The target is a cupin type-2 domain-containing protein from Flavihumibacter.

Target sequence: MLHLNDIPAKEFLPGLFGKMLHGESSTLGVWEIRKGAVIPEHSHVNEQITYITEGELQMTIGGKTTVFGPGNVQVIPPNVPHSGLALTDCRVIDSWTPVREAYR

Starting nanobody, numbered sequentially along the chain: QVQLVETGGGLVQAGGSLRLSCATSGFIDSRYYSGWYRQAPGKERELVASIYGRGKIVYADSVKGRFTISRDNAKNTISLEMNSLKPDDTAVYYCNIARLGDGLYNNWGQGTQVTVSS

Structure prediction before any mutation:
């Protein structure tokens, strides 16, 4: 059993501090995102589920831009382009299936 | 991997100006997320200014109207013009180049000190 506080955070992109837990089939990521941080537009083979727990994150998913706040959840299908802009400091939980190798 | 070297830091009196430059060892273009960040003693590193794509620019609230970021793809440089400097701008300034796709690139320079005296 792991406690999240025992997992060191890494700055994967500027202002995006993440803790990653990799299983055999999936990755769970817990993000702290600083206001003004940008998640550049990208895509990947992984299905992603995004859950915003704090703050306001403007996301563009498949060309549609929406502001996600606490409690908002979204499935991002494989290979769908998406990007983000943190309008406030945010906390976000992501899952990826299969394992998100870029974050190992 | 792209190497980043910051120059242009130094000591300046409040109200003065500095121009920081970040030289990259490799090719950069509009696909890279680029920026300047700063860290004062005892504080977290914070965004100063960033540029992405064809000129999507973000500034920290504390520097808007005083600082200007620019990118010169032909010279592989990212610059920060800093005007009307305040003692609160004192920090180590870091250049960053990042790109996200199926993979991840996130590279930081070693930093350059900016000290603004009152």
């Amino acid at each position: 059993m792991l406690h999240l506080n025992d997992i060191p955070a890494k700055e994967f992109l500027p202002g995006l501090f993440g803790k990653m837990l990799h299983g055999e089939s999936s990755t769970l990521g817990v993000w702290e995102i600083r206001k003004g941080a940008v998640i550049p537009e990208h895509s990947h083979v992984n299905e992603q589920i995004t859950y915003i727990t704090e703050g306001e994150l403007q996301m563009t998913i498949g060309g549609k831009t929406t502001v996600f706040g606490p409690g908002n959840v979204q499935v991002i299908p494989p290979n769908v382009p998406h990007s983000g802009l943190a309008l406030t400091d945010c906390r976000v939980i992501d899952s990826w299936t299969p394992v998100r190798e870029a974050y190992r | 991997q792209v190497q980043l070297v910051e120059t242009g830091g130094g000591l300046v009196q409040a109200g003065g100006s500095l121009r920081l430059s970040c030289a990259t060892s490799g090719f950069i273009d509009s696909r890279y997320y680029s920026g300047w960040y700063r860290q004062a003693p005892g504080k977290e590193r914070e965004l100063v200014a960033s540029i992405y794509g064809r000129g999507k620019i973000v500034y920290a609230d504390s520097v808007k109207g005083r600082f200007t970021i620019s990118r010169d793809n032909a010279k592989n440089t990212i610059s920060l013009e800093m005007n009307s400097l305040k003692p609160d701008d004192t920090a180590v300034y870091y250049c960053n180049i990042a790109r996200l796709g199926d993979g991840l690139y996130n590279n930081w320079g070693q930093g350059t000190q900016v000290t603004v005296s009152s």

All structures and binding effects described here were computed, not measured in a laboratory.

The first variant carried D102V in the binder's CDR3 and was predicted to impair binding severely. Asp102 had formed a backbone hydrogen bond with the target's Arg100, whereas with valine the complex could not be placed reliably. Valine has backbone groups too, so the cause may have been a change in loop shape or the loss of a negative charge near the arginine.

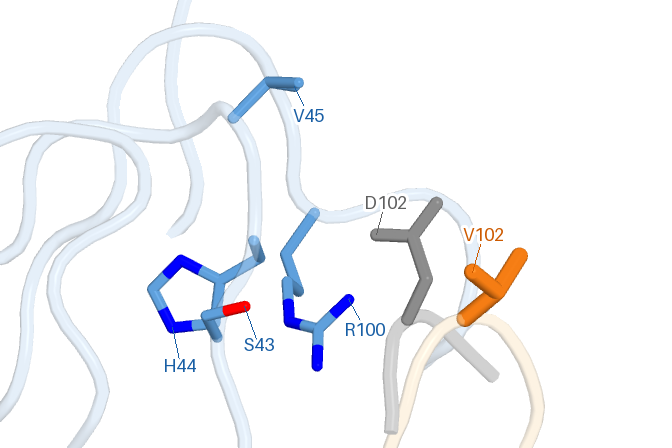
D102V near the target's Ser43, His44, Val45 and Arg100, with the old side chain in gray, the new one in orange and target residues in blue. Dashes in these pictures mark polar contacts in a single prediction; the text follows the consensus of the predictions, so the two can differ.

Y33R, in CDR1, was computed to be highly unfavorable. Tyr33 had rested against the target's Pro14, Val38 and Pro40, and arginine left no dependable binding mode. This nonpolar patch probably offered little to compensate for burying a charge.

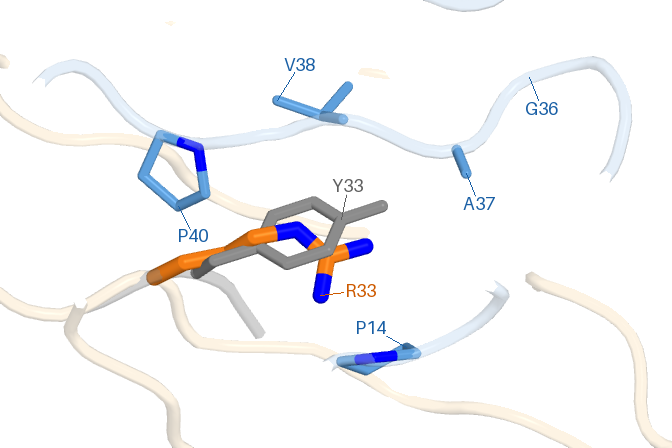
Y33R beside the target's Pro14, Gly36, Ala37, Val38 and Pro40.

Combining Y33W, G101L and D102F made the nanobody far less likely to bind, by the model. Larger hydrophobic residues replaced both Tyr33 and the CDR3 pair whose backbone had hydrogen-bonded to the target's Arg100, and no clear complex emerged. Crowding or the loss of glycine's flexibility could have been responsible, but the effects could not be separated.

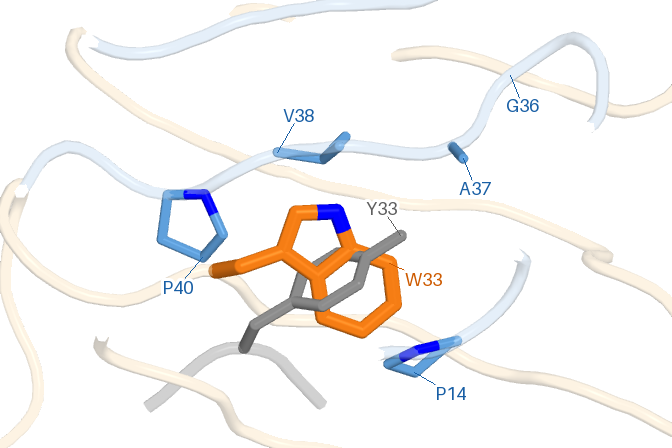
Y33W with target residues Pro14, Gly36, Ala37, Val38 and Pro40.

Y33F, L100R and L104I together were predicted to impair binding greatly. Besides removing the Tyr33 hydroxyl, they altered the binder's Leu100, which had touched the target's Leu13 and His42, and Leu104, which had lain against the target's Phe12, Leu13 and Tyr103. The resulting orientation was uncertain. A charge in place of a packing leucine was a plausible cause, though it was not tested alone.

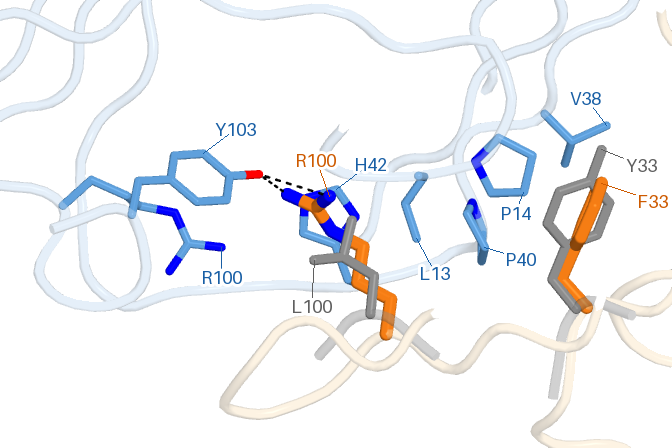
L100R and Y33F among the target's Leu13, Pro14, Val38, Pro40, His42, Arg100 and Tyr103.

A variant with N96S, D102Q and L104W, all in CDR3, was computed to be strongly unfavorable. It shortened Asn96, which had contacted the target's Pro14, removed the charge of Asp102 and put a bulky ring system in place of Leu104. The model found no convincing arrangement. Like the earlier variants lacking Asp102, it suggested that this part of the loop was easily disturbed.

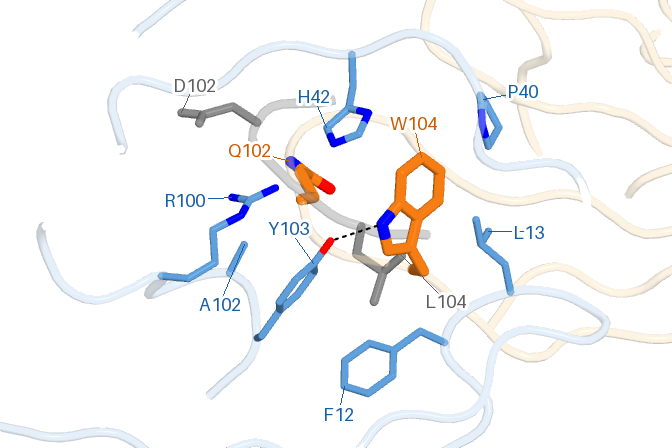
L104W and D102Q near the target's Phe12, Leu13, Pro40, His42, Arg100, Ala102 and Tyr103.

Y33M was predicted to improve binding greatly, and this variant became the baseline. Methionine touched the target's Pro14, Val38 and Pro40, just as tyrosine had, so the contacts alone did not explain the gain. A flexible, uncharged chain may have settled more easily onto this nonpolar surface in the starting design.

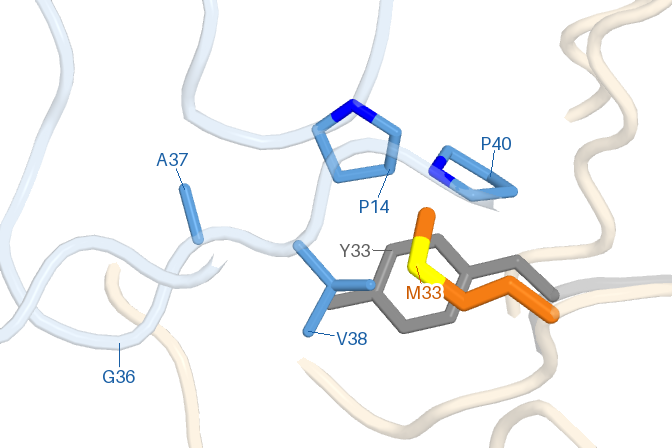
Y33M next to the target's Pro14, Gly36, Ala37, Val38 and Pro40.

Adding G55N and K56T in CDR2 and L100M in CDR3 made the design more likely to bind, by the model, and all three entered the baseline. Asn55 made no persistent contact, and Thr56 only grazed the target's Val38. Met100 kept the target's Leu13, Pro40 and His42 as partners but gave up Tyr103, which leucine had reached in the preceding baseline.

Elsewhere, the binder's Tyr52 gained packing against the target's Pro40 and a hydrogen bond to the Glu41 backbone, the binder's Val58 met the target's Gly36, and Met33 lost its contact with Pro40. Better seating of CDR2 may have produced the gain, although no single substitution could be credited.

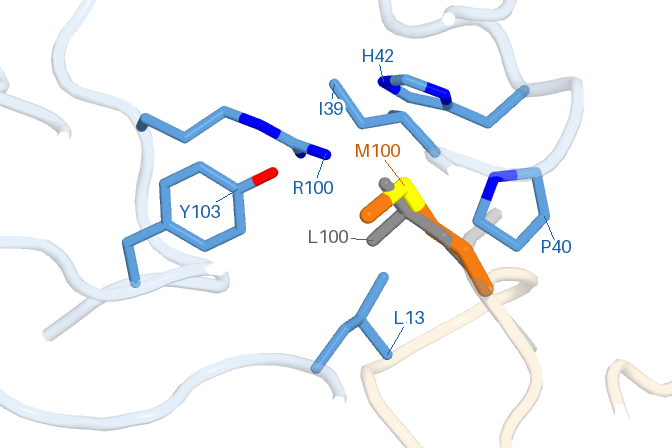
L100M with the target's Leu13, Ile39, Pro40, His42, Arg100 and Tyr103.

M100L with L104I was computed to be neutral, so the baseline stayed. Leu100 no longer reached the target's Pro40, and Ile104 kept the target's Phe12 and Tyr103 but lost Leu13. The binder's Asn106 traded contact with the target's Pro14 for a hydrogen bond to the Phe12 backbone. Both sites apparently tolerated a similar hydrophobic residue, which made L104I a less likely cause of the earlier loss with Y33F and L100R.

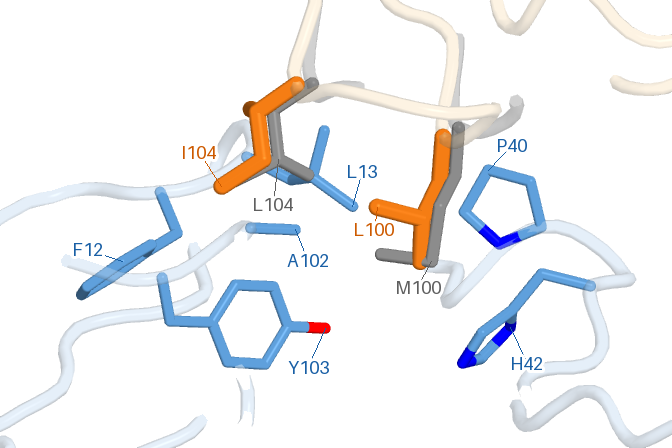
M100L and L104I beside the target's Phe12, Leu13, Pro40, His42, Ala102 and Tyr103.

The CDR2 pair Y52F and T56H was predicted to impair binding sharply. Phe52 still lay on the target's Pro40 but lost Val38 and, lacking a hydroxyl, the hydrogen bond to the Glu41 backbone. His56 made no lasting contact. The binder's Ala98 and Asn106 also left the target's Pro14, and new contacts from Met33, Met100 and Gly101 did not compensate. The missing hydroxyl was an attractive explanation, but T56H could have contributed.

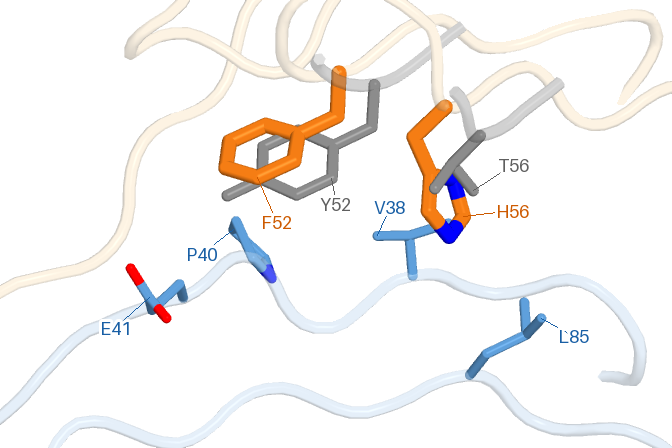
Y52F and T56H near the target's Val38, Pro40, Glu41 and Leu85.

S34V in CDR1 with N106S in CDR3 was computed to be favorable, and both were carried into the baseline. Neither serine nor valine at binder position 34 made steady contact with the target. Asn106 had pressed against the target's Leu13 and Pro14, whereas Ser106 only brushed these and Phe12, and the binder's Met33 and Ala98 lost contact with Pro14. The contacts therefore did not account for the gain. Valine suits β-strands and might have steadied the nanobody itself, but that was not tested separately.

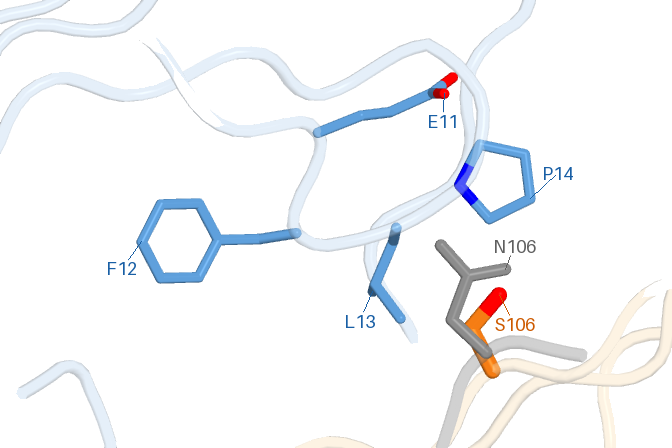
N106S alongside the target's Glu11, Phe12, Leu13 and Pro14.

With M33W, V58N and R99H, the nanobody was much less likely to bind, by the model. Met33 had contacted the target's Val38, Val58 had covered the target's Gly36, and Arg99 had skimmed the target's Leu13. The variant had no well-defined placement. Tryptophan at position 33 had again accompanied a large loss, consistent with limited room, though a polar residue at 58 or the change at 99 might also have mattered.

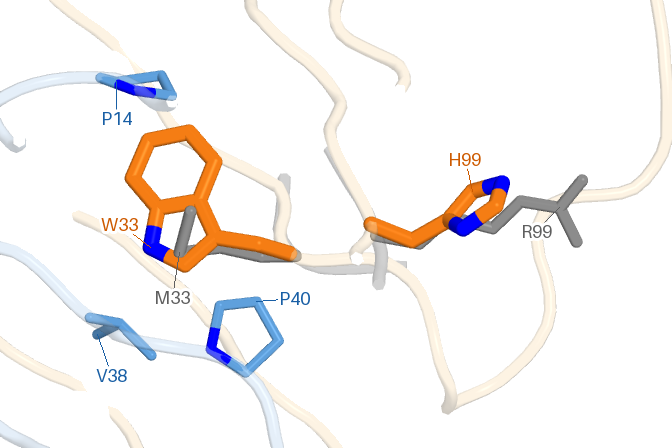
M33W and R99H with the target's Pro14, Val38 and Pro40.

M100L with Y105E was predicted to leave binding about the same and was not retained. Leu100 matched methionine's contacts with the target's Leu13, Pro40 and His42, while the binder's Met33 regained the target's Pro14. Glu105, like the tyrosine before it, only grazed the target's Leu13. Its charge was probably tolerated because the position lay at the edge of the interface.

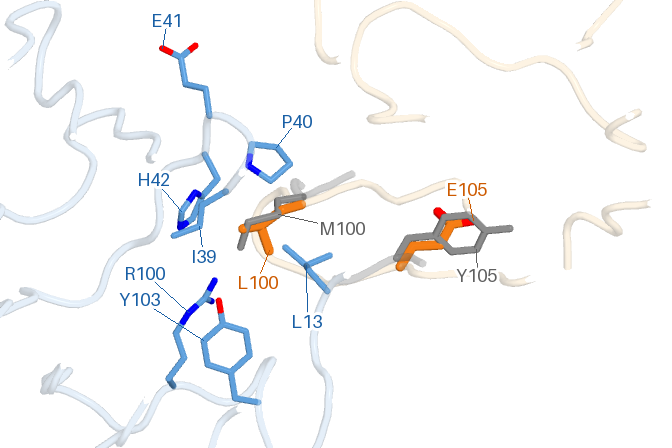
M100L and Y105E near the target's Leu13, Ile39, Pro40, Glu41, His42, Arg100 and Tyr103.

The combination of S50Y, Y52L and S106E was computed to be very unfavorable, with no trustworthy complex. Leucine removed the Tyr52 ring and hydroxyl that had engaged the target's Val38, Pro40 and Glu41. Meanwhile, larger residues replaced Ser50, close to the target's Val38, and Ser106, close to the target's Phe12, Leu13 and Pro14. Lost bonding, crowding and the new charge were all possible causes.

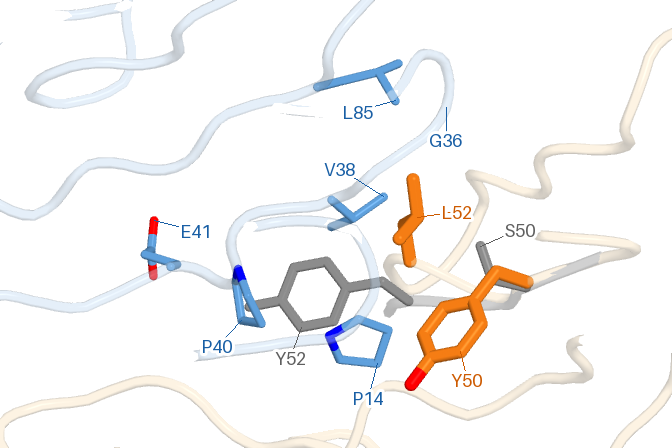
Y52L and S50Y, laid onto the baseline's pose, with the target's Pro14, Gly36, Val38, Pro40, Glu41 and Leu85.

Y52H on its own was predicted to impair binding. Histidine kept contact with the target's Val38 but lost Pro40 and the hydrogen bond to the Glu41 backbone, and the binder's Val58 came away from the target's Gly36. Histidine can donate a hydrogen bond, but it was probably too short to make this one. Together with the phenylalanine and leucine variants, this suggested that the site needed both tyrosine's ring and its far-reaching hydroxyl.

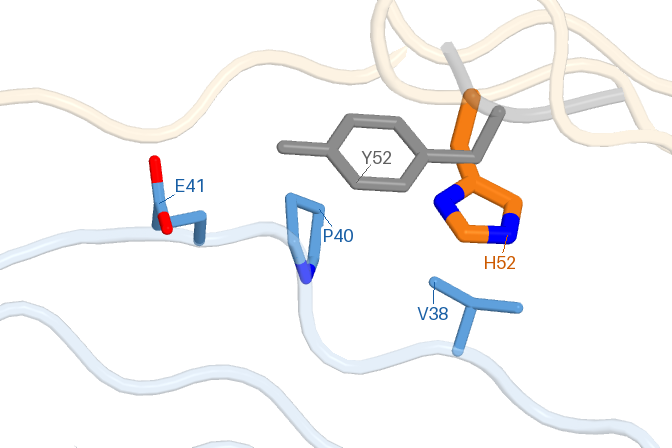
Y52H facing the target's Val38, Pro40 and Glu41.

R31N, V58I and Y105E together left the design less likely to bind, by the model. Binder position 31 in CDR1 had no steady contact before or after, and position 105 still skimmed the target's Leu13. Ile58 reached the target's Leu85 as well as Gly36, and Met33 regained the target's Pro14, so lost contacts did not explain the decline. Because Y105E had appeared in a neutral variant, R31N and V58I were the likelier causes.

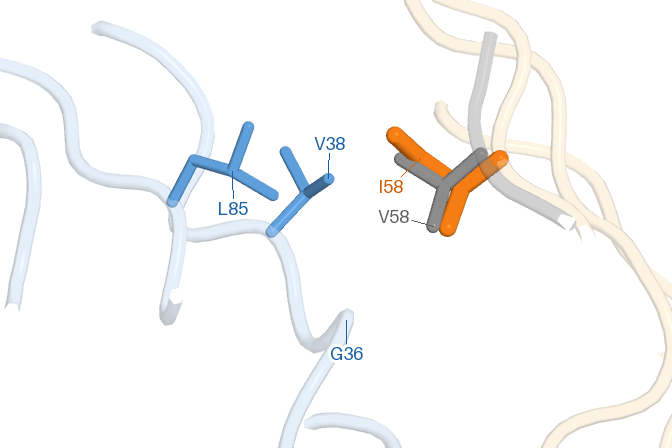
V58I with the target's Gly36, Val38 and Leu85.

M33Y, L104I and Y105T were computed to be neutral as a set, leaving the baseline in place. Where Met33 had touched only the target's Val38, Tyr33 also reached Pro40 and hydrogen-bonded to the Val38 backbone. Ile104 preserved contact with the target's Phe12, Leu13 and Tyr103, and Thr105 stayed peripheral. Methionine's earlier advantage may have depended on its surroundings, which had since changed, or the accompanying substitutions may have masked it.

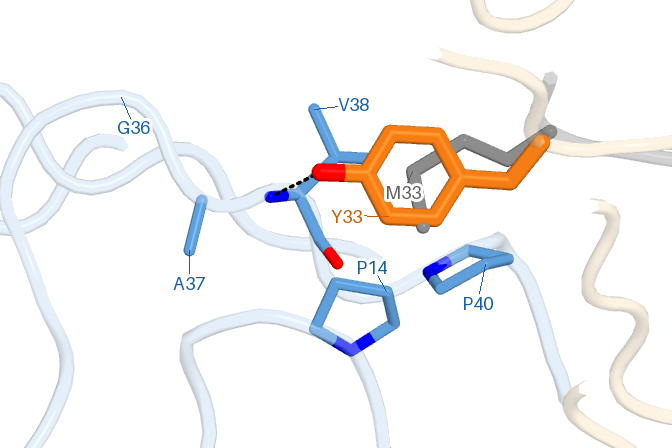
M33Y against the target's Pro14, Gly36, Ala37, Val38 and Pro40.

R99P, in CDR3, was predicted to impair binding drastically. Arg99 had made only glancing contact with the target's Leu13, yet proline left the whole complex poorly defined. Proline restricts the backbone and removes its amide hydrogen, so it may have distorted the loop that presented Met100 and Leu104.

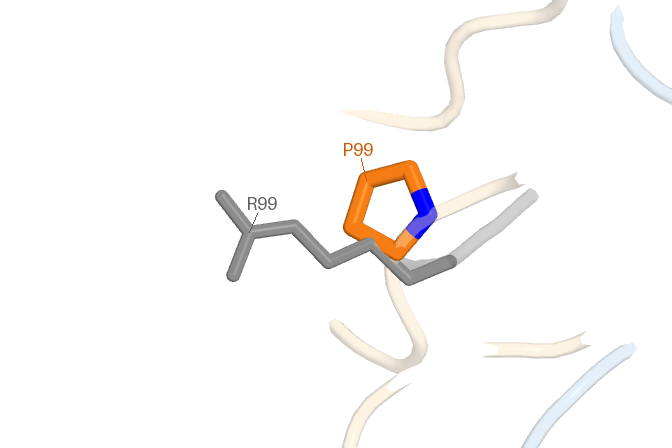
R99P, with no target residue close enough to be drawn.

The best design overall carried Y33M, S34V, G55N, K56T, L100M and N106S. It had a confidently modelled interface and was far more likely to bind, by the model, than the starting nanobody.

Final sequence: QVQLVETGGGLVQAGGSLRLSCATSGFIDSRYMVGWYRQAPGKERELVASIYGRNTIVYADSVKGRFTISRDNAKNTISLEMNSLKPDDTAVYYCNIARMGDGLYSNWGQGTQVTVSS

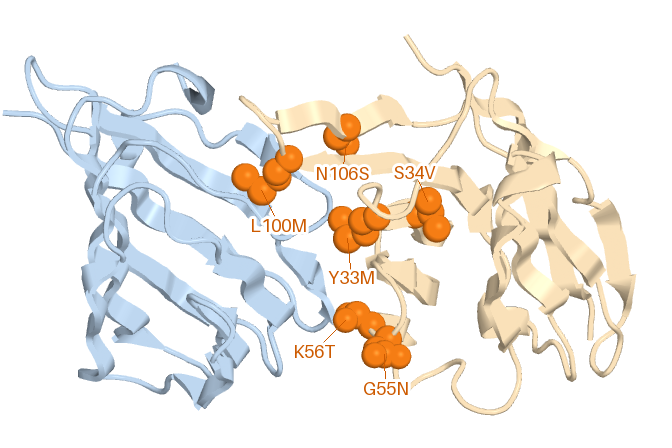
The final complex, with the target in pale blue, the binder in pale orange and side chains that differ from the start as orange spheres.

For this target, the predictions favored moderately sized hydrophobic side chains against its nonpolar surface, together with a well-placed backbone hydrogen bond. Binder position 52 was best served by tyrosine, lying on the target's Val38 and Pro40 and bonding to the Glu41 backbone. Position 33, against the target's Val38, suited methionine, with tyrosine tolerated in the later setting. Methionine or leucine at binder position 100 covered the target's Leu13, Pro40 and His42, and leucine or isoleucine at 104 met the target's Phe12, Leu13 and Tyr103. Valine at 58 and serine at 106 belonged to the best combination, while 105 accepted varied side chains.

Several framework contacts were present in both the starting and final models but were never varied. The binder's Glu44, Arg45 and Asp61 formed salt bridges with the target's Arg34, Glu11 and Lys35, respectively. The binder's Tyr37 and Trp108 joined Asn96 of CDR3 around the target's Pro14, and Leu47 lay on the target's Gly36.

The predictions argued most directly against arginine at binder position 33, histidine at 52, proline at 99 and valine at 102, and no variant lacking Tyr52 or Asp102 held up. Tryptophan at 33 or 104 and arginine at 100 were also suspect, though tried only in combinations. Extra contacts alone did not reliably improve predicted binding, and even a residue that hardly met the target could matter, probably by shaping its loop.